Target: GST N-terminal domain-containing protein, from Bacteria.

Target sequence: MTSLDLYTWKTSNGRKATIMLEECGLEYNVHPIDISTDMQFSDEFVAINPNSKIPALVDHNGPNGDRITIFESGAILMYLAEKTGLFMPTEPEKNTKLSSG

Starting binder sequence: QDPHRRMRMSPGYAFLWVLDRLGVPATDEEFEKIRRYARRLEEELRRQGKPPELDVTEEELRELMREAAKEISRDLLRRFERAQ

The two are predicted to dock like this:
Amino acid sequence: MTSLDLYTWKTSNGRKATIMLEECGLEYNVHPIDISTDMQFSDEFVAINPNSKIPALVDHNGPNGDRITIFESGAILMYLAEKTGLFMPTEPEKNTKLSSG
Amino acid sequence: QDPHRRMRMSPGYAFLWVLDRLGVPATDEEFEKIRRYARRLEEELRRQGKPPELDVTEEELRELMREAAKEISRDLLRRFERAQ
Repeated sequence: MTSLDLYTWKTSNGRKATIMLEECGLEYNVHPIDISTDMQFSDEFVAINPNSKIPALVDHNGPNGDRITIFESGAILMYLAEKTGLFMPTEPEKNTKLSSG
Repeated sequence: QDPHRRMRMSPGYAFLWVLDRLGVPATDEEFEKIRRYARRLEEELRRQGKPPELDVTEEELRELMREAAKEISRDLLRRFERAQ
């Protein structure tokens, strides 16, 4: 049912990811990775993020229904914003060649 | 990356984005106040008949975050100013 797994801890970066999921109205499972006990280096977490850093997000229903793993708080925020439509870059309209003469 | 590019974002995402971009940490209490401030902006936009979105450049968003921080926490404001 819930397709999002967030691996996080009570850090500012971890909190940003949790808050973003809540702002998006998304359901997710929270997997605490206690960095005070070095859980980020466990075989289980290294299999998710070889860089041993939290937060990490696994979306089992990503683009085209594929499983995707996203690391780094900024990338997680951008991913969730795009998934839910909360971020839409506005490009200046290009003035393409319109001169026929 | 272009600070003059216009972006359309919900207020809640926009504030998280700018703090993350500038590397500014916040306490749990400060994040809760940021969320409440963002919801107020959404409600105000809806009352005006507008989409609940900010349409801003990064420079404009930094100004909006500064105004929010003034209301939220003197310590958050100081950290924000130092990061710029």

The structures and the binding outcomes described here are all computed by a model, and none has been measured.

### Trial 1: L19V

The first mutation, L19V, shortens a nonpolar side chain on the binder's first helix. It comes out behind in the prediction, so the starting design remains the baseline. L19 makes only slight contact with the target's K16, and the variant is not placed confidently enough for its new contacts to be read. So small a contact does not explain the loss. The result shows only that leucine is predicted to serve better here than the shorter valine.

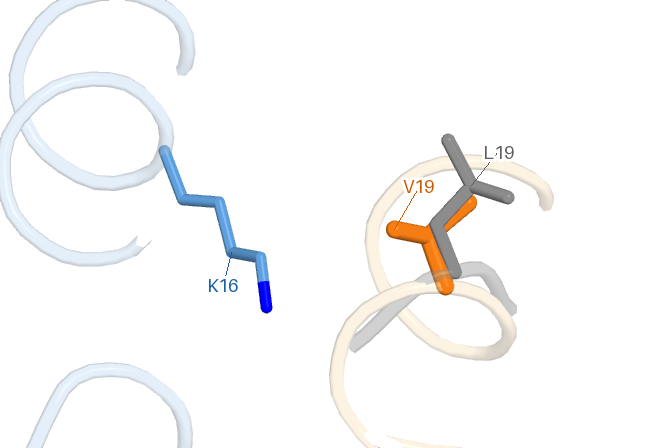
Close-up of L19V, with the old side chain in gray, the new one in orange and the target's K16 in blue. Each close-up shows one of several predicted models, with close polar atoms joined by dashes; the text goes by what most predictions agree on, which may be fewer bonds.

### Trial 2: D20A and D28T

Two acidic residues are replaced together: D20A on the first helix and D28T on the second. Predicted affinity falls, and the baseline is unchanged. In the baseline, D20 forms a salt bridge with the target's K16, hydrogen-bonds to S73 and packs against K16 and L77, while D28 forms a salt bridge with R15. The model gives no reliable placement for the double mutant. Neither alanine nor threonine carries a charge, so the likely cost is the loss of attraction to two basic target residues. The trial cannot say which mutation matters more.

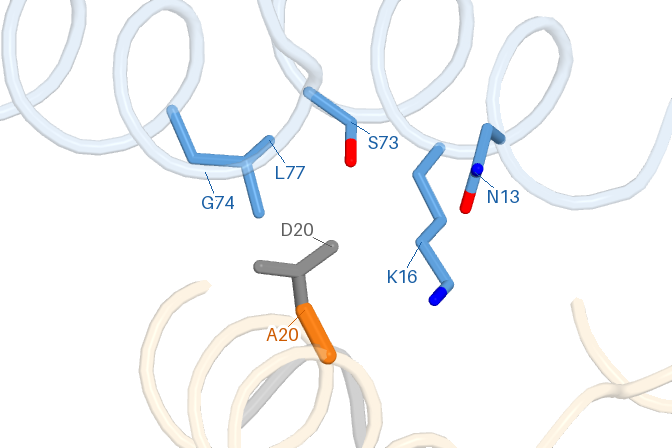
Close-up of D20A, laid onto the earlier design's pose, with the target's N13, K16, S73, G74 and L77.

### Trial 3: Y13F and P25E

Y13F removes a hydroxyl group from an aromatic residue on the first helix, and P25E puts an acidic side chain in the loop between the helices. Predicted binding is stronger with the pair, which is carried forward as the new baseline. Y13 already packs on the target's M20, L77, A81 and F87; F13 keeps all four and adds M78. E25 packs on S12, where P25 made only slight contact. A plausible reason is that a purely nonpolar ring suits this largely nonpolar patch better, but the two mutations arrive together and neither can be credited alone.

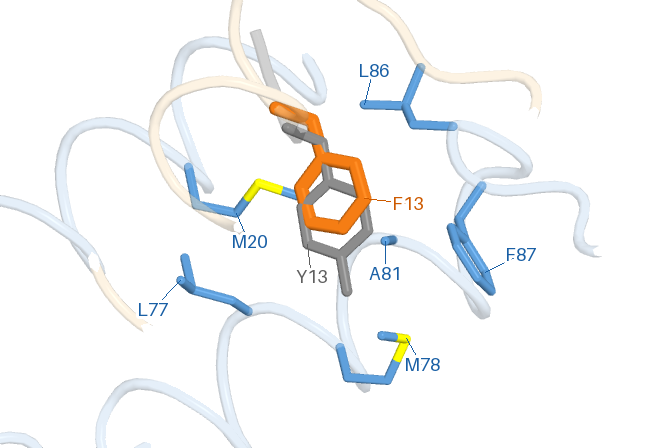
Close-up of Y13F, with the target's M20, L77, M78, A81, L86 and F87.

### Trial 4: S10R and V24I

S10R places a long, basic side chain in the loop before the first helix, and V24I enlarges a nonpolar residue in the loop after it. Predicted affinity is essentially level, and the baseline stays. S10 only grazes the target's L86, whereas R10 packs on F87 and pairs with it backbone to backbone. R8 gains packing on P89, and F13 on M88. Against this, M7 and M9 no longer pack on F87, and R8 loses its backbone hydrogen bond with M88. I24 touches S12 lightly, where V24 touched K16. The gains and losses may roughly cancel.

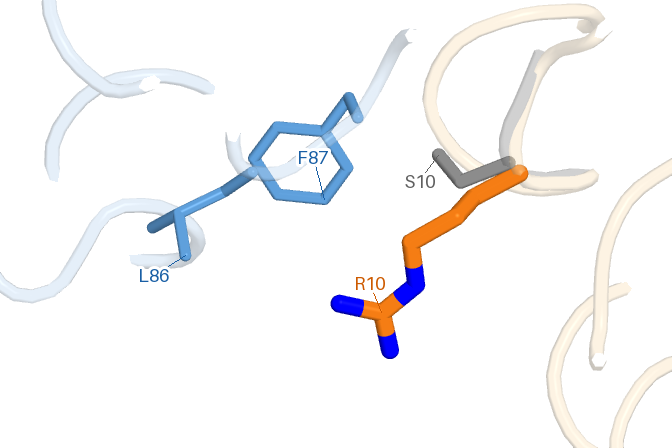
Close-up of S10R, with the old binder laid onto the new pose and the target's L86 and F87 shown.

### Trial 5: G12E and F13M

Two neighbors at the start of the first helix change: G12E adds an acidic side chain where there was none, and F13M swaps an aromatic ring for a flexible nonpolar chain. The pair is computed to be strongly unfavorable and is not carried forward. F13 packs on the target's M20, L77, M78, A81 and F87, while G12 has no steady contact with the target. No dependable pose emerges for the variant, so its contacts cannot be compared. Losing the ring from a nonpolar patch probably contributes, but this trial does not separate that from the added charge.

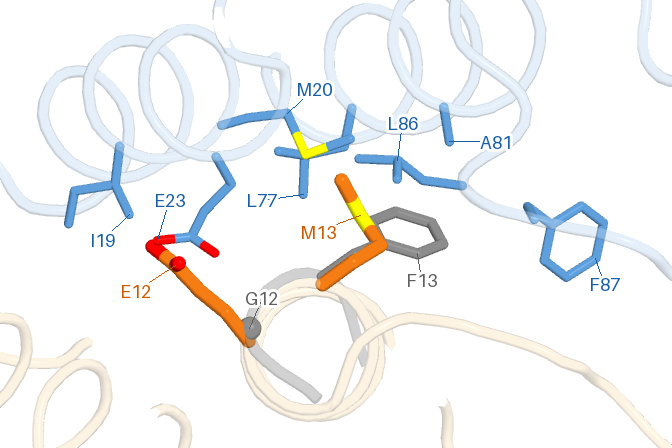
Close-up of F13M and G12E, laid onto the earlier design's pose, with the target's I19, M20, E23, L77, A81, L86 and F87.

### Trial 6: A26Y

A26Y replaces a very small residue in the loop between the helices with a large aromatic one. Predicted binding is much weaker, and the baseline holds. A26 contributes through its backbone, which hydrogen-bonds to the target's S12. Tyrosine has the same backbone, so the bond is not ruled out in principle, but the model cannot place the variant with confidence. The likely problem is size: a bulky side chain may not fit where the loop runs close to the target.

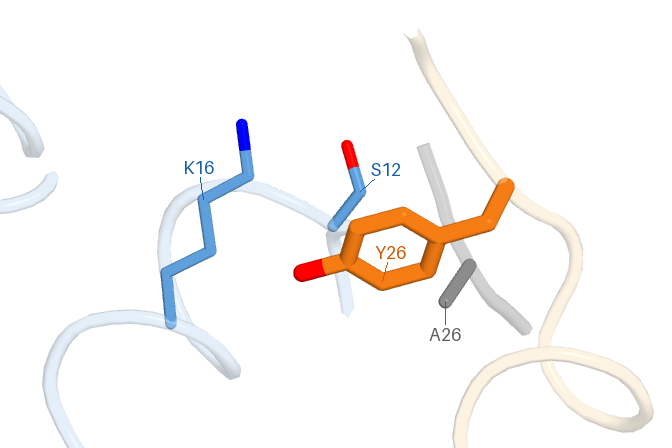
Close-up of A26Y, with the target's S12 and K16.

### Trial 7: F13S

F13S, tested alone, puts a small polar side chain in place of the first helix's phenylalanine. Predicted affinity falls steeply, and the baseline is kept. Of the five target residues that F13 packs on, S13 retains only M20, losing L77, M78, A81 and F87. M9 gains packing on L86, but R8 loses its backbone hydrogen bond with M88. Serine is probably too small and too polar to fill the space the ring occupied.

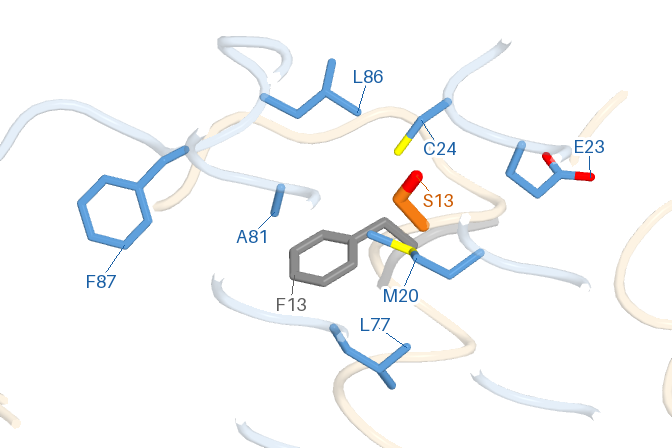
Close-up of F13S, with the target's M20, E23, C24, L77, A81, L86 and F87.

### Trial 8: L16A and F31E

L16A trims a nonpolar side chain on the first helix, while F31E turns an aromatic residue on the second into an acidic one. Together they fall far behind in the prediction, and the baseline survives. L16 packs on the target's I19, M20 and L77; F31 packs on R15, K16 and I19. The variant has no trustworthy pose. Glutamate could in principle attract R15 and K16, yet any such gain does not rescue the pair. Both mutations remove nonpolar bulk near I19, which is the likely weakness, though their shares cannot be divided.

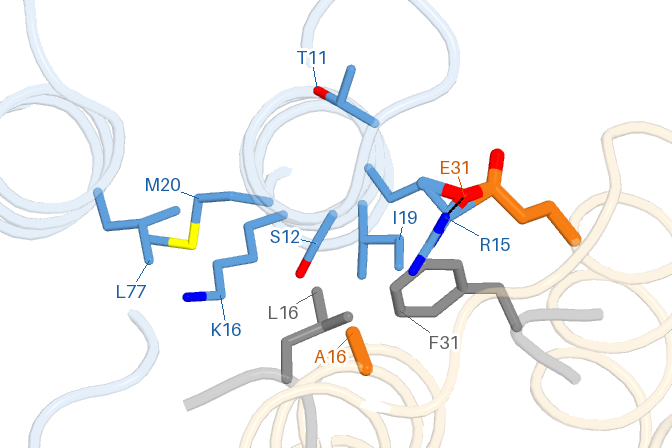
Close-up of F31E and L16A, with the target's T11, S12, R15, K16, I19, M20 and L77.

### Trial 9: R5Y and L16V

R5Y exchanges a basic residue near the binder's start for an aromatic one, and L16V slightly shortens the nonpolar residue on the first helix. The prediction shows no real change, so the baseline stands. R5 touches the target's T90 and E91 only lightly; Y5 packs on E91, P92 and K94. V16 keeps I19 and M20, gains K16 and loses L77. Elsewhere F13 reaches C24 and the backbone of V24 hydrogen-bonds to K16, but M7 loses F87 and R39 loses its salt bridge with E23. The new contacts may simply offset the lost ones.

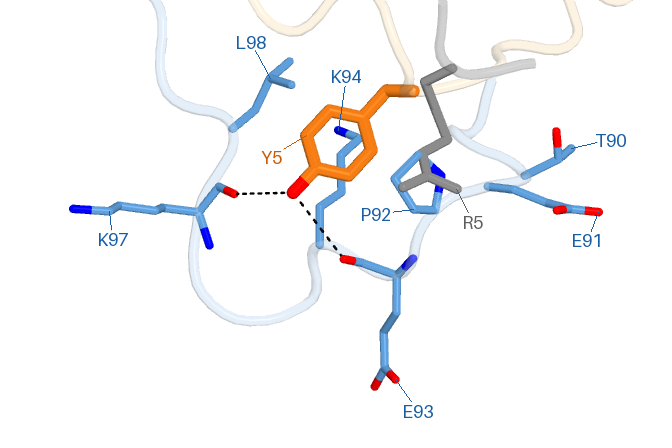
Close-up of R5Y, with the target's T90, E91, P92, E93, K94, K97 and L98.

### Trial 10: F13M

F13M returns, this time without a second mutation. It is computed to be unfavorable, though not as severely as when paired with G12E, and the baseline does not move. M13 still packs on the target's M20, L77 and F87 but gives up M78 and A81. The backbone of V24 gains a hydrogen bond to K16, while M7 loses F87, L16 loses L77 and R8 loses its backbone pairing with M88. Methionine is nonpolar, as the site seems to require, but without a ring it probably covers the patch less fully.

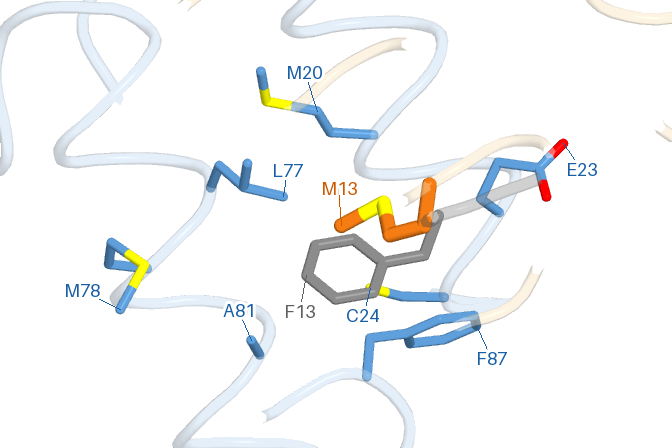
Close-up of F13M, with the target's M20, E23, C24, L77, M78, A81 and F87.

### Trial 11: S10R and L22Y

S10R is tried again in the loop before the first helix, now with L22Y, which places an aromatic residue further along that helix. The pair comes out ahead in the prediction and becomes the baseline. R10 packs on the target's L86, which S10 barely reached. Position 22 has no steady target contact before or after, and M7 loses its packing on F87. The longer arginine side chain may help by covering more of the target, but L22Y has not been tested separately, and the contacts leave its part unexplained.

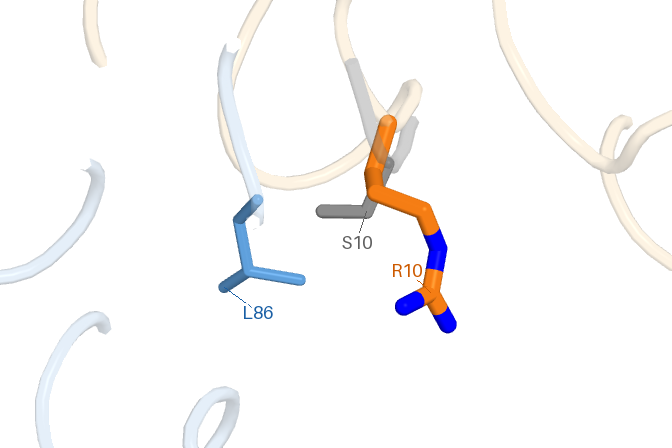
Close-up of S10R, with the target's L86.

### Trial 12: R5G and D20F

R5G strips the side chain from a basic residue near the binder's start, and D20F replaces an acid on the first helix with a large nonpolar ring. Predicted binding weakens greatly, and the baseline remains. R5 now packs on the target's E91 and forms a salt bridge with it. D20 packs on K16, S73 and L77, bridges to K16, and hydrogen-bonds through its side chain to S73 and to the backbone of G74. The variant's pose is too uncertain to interpret. Neither replacement can supply the lost charge, a probable reason for the drop, although the blame cannot be apportioned.

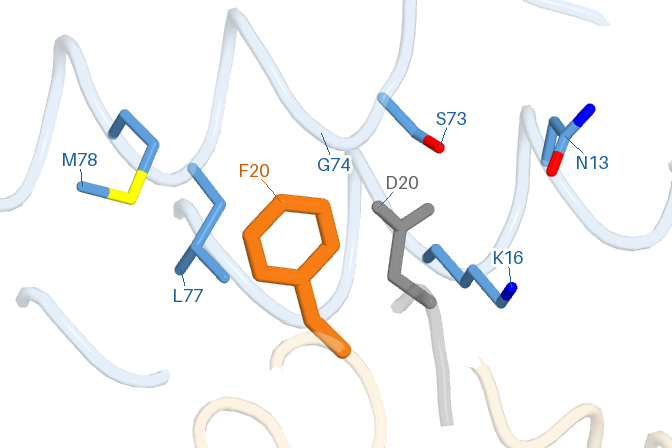
Close-up of D20F, with the target's N13, K16, S73, G74, L77 and M78.

### Trial 13: R5N and V24I

R5N substitutes a shorter, uncharged polar residue near the binder's start, and V24I again enlarges the loop residue after the first helix. Predicted affinity drops, leaving the baseline in place. N5 barely meets the target's E91, where R5 packs and forms a salt bridge. I24 lightly touches S12 and K16, but the hydrogen bond from the backbone of position 24 to K16 is gone. The lost charge pairing at E91 is a reasonable suspect, though the change at position 24 may also contribute.

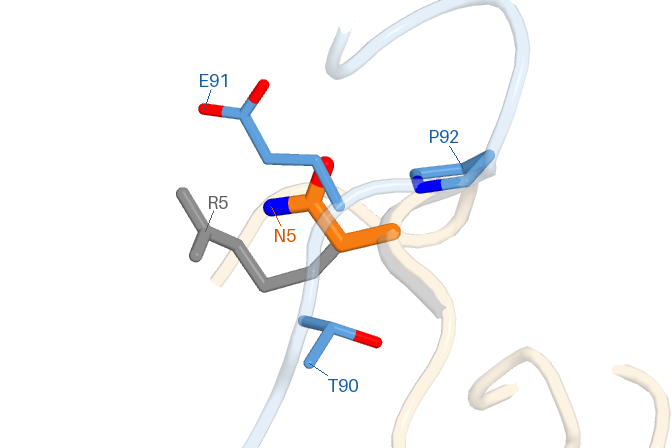
Close-up of R5N, with the old binder laid onto the new pose and the target's T90, E91 and P92 shown.

### Trial 14: M9F

M9F puts an aromatic ring on the binder's short strand in place of a flexible nonpolar side chain. It lands behind the baseline in the prediction and is dropped. Both M9 and F9 make only slight contact with the target's F87, so the ring brings no visible gain in packing. The contacts do not explain why the outcome is worse.

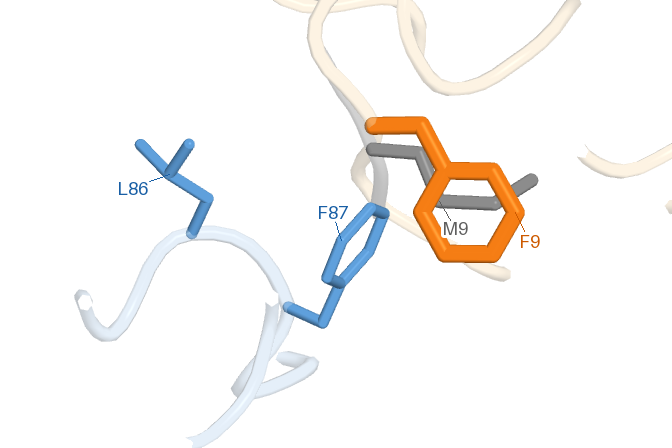
Close-up of M9F, with the target's L86 and F87.

### Trial 15: E25L and D28E

E25L replaces an acidic loop residue with a nonpolar one, while D28E lengthens an acidic side chain on the second helix. Predicted affinity falls heavily, and the baseline is retained. L25 still packs on the target's S12, as E25 did. E28 still packs on R15 but no longer forms the salt bridge that D28 makes. The acid's length may therefore matter as well as its charge, but E25L also removes a charge, so the loss cannot be pinned on either mutation.

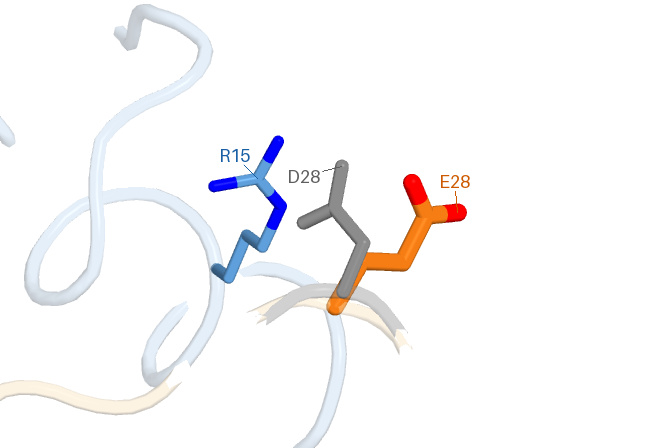
Close-up of D28E, with the target's R15.

### Trial 16: G12V

G12V gives the start of the first helix a compact nonpolar side chain where glycine has none. Predicted binding is stronger, and this single mutation sets a new baseline. G12 makes no steady contact with the target, whereas V12 packs on E23 and F87. The benefit probably comes from added nonpolar surface against F87. The glutamate tried here earlier, alongside F13M, would instead bring a negative charge toward the acidic E23.

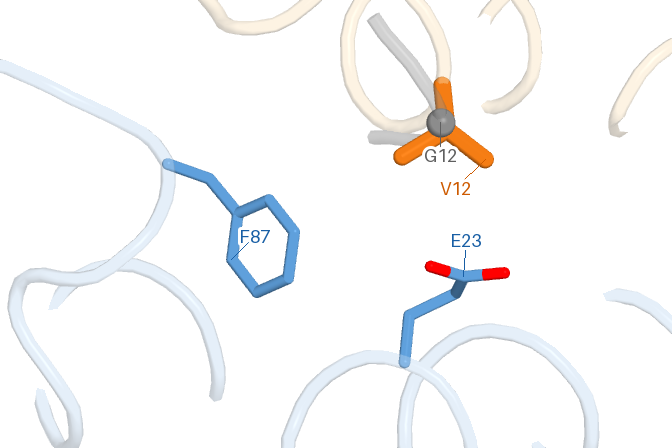
Close-up of G12V, with the target's E23 and F87.

### Trial 17: F13N and L19V

F13N places a polar side chain at the center of the first helix's contacts, and L19V once more shortens the leucine further along. The pair is computed to be highly unfavorable, and the baseline is unchanged. F13 packs on the target's M20, L77, M78, A81, F87 and M88; N13 keeps only M20. Position 19 touches K16 lightly in both designs. The binder also shifts: R8 loses P89 and R10 loses its contacts with F87, though R10's side chain gains a hydrogen bond to the backbone of E23. A polar residue probably suits this nonpolar patch poorly, with an uncertain share owed to L19V.

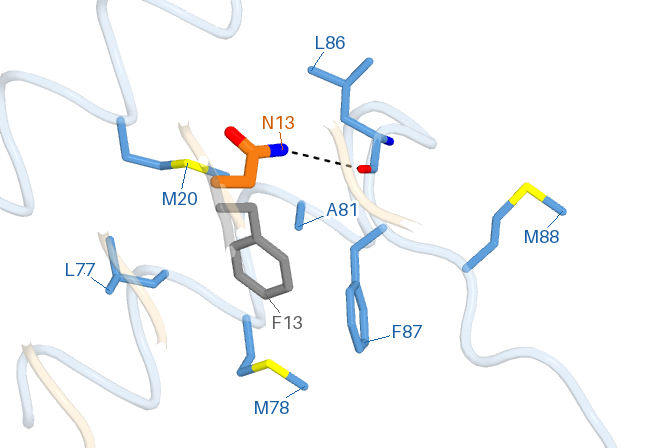
Close-up of F13N, with the target's M20, L77, M78, A81, L86, F87 and M88.

### The final design

The best design is the one set by G12V. It also carries Y13F, P25E, S10R and L22Y, and its predicted binding is far stronger than that of the starting design.

Final binder sequence: QDPHRRMRMRPVFAFLWVLDRYGVEATDEEFEKIRRYARRLEEELRRQGKPPELDVTEEELRELMREAAKEISRDLLRRFERAQ

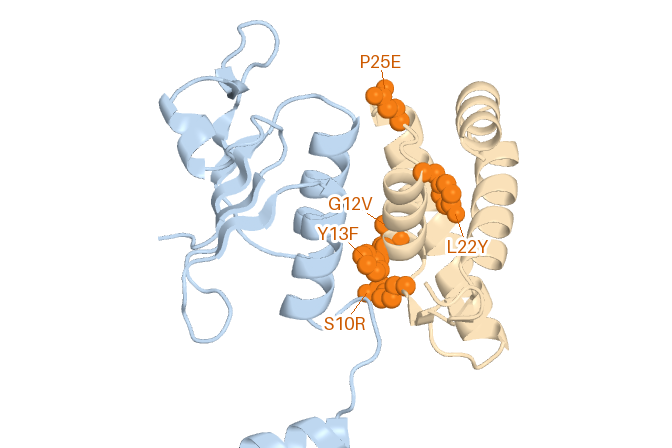
The whole final complex, with the target in pale blue, the binder in pale orange and the side chains that differ from the start as orange spheres.

### What this target wants from a binder

The predictions favor a nonpolar first helix centered on F13, which packs among M20, L77, M78, A81, F87 and M88 of the target. Methionine there is weaker and serine much weaker when tested alone; asparagine also fails, though alongside L19V. Beside it, V12 adds useful contact with F87. L16 and F31 appear to need nonpolar bulk near I19: L16A and F31E fail together, while L16V holds level alongside R5Y.

Around this core, charge should match the target. D20 faces K16 and D28 faces R15, and every replacement tried at either position loses, though always in a pair. R5 can pair with E91; asparagine and glycine lose in combination, while tyrosine is tolerated in another. R10 looks helpful beside L86 and F87, but it gains only with L22Y and merely breaks even with V24I.

The loop at A26 should stay small where its backbone meets S12. The predictions advise against polar residues at position 13, a bulky one at position 26, and the loss of the acids facing K16 and R15. They also favor keeping M9 and L19, for reasons the contacts do not reveal.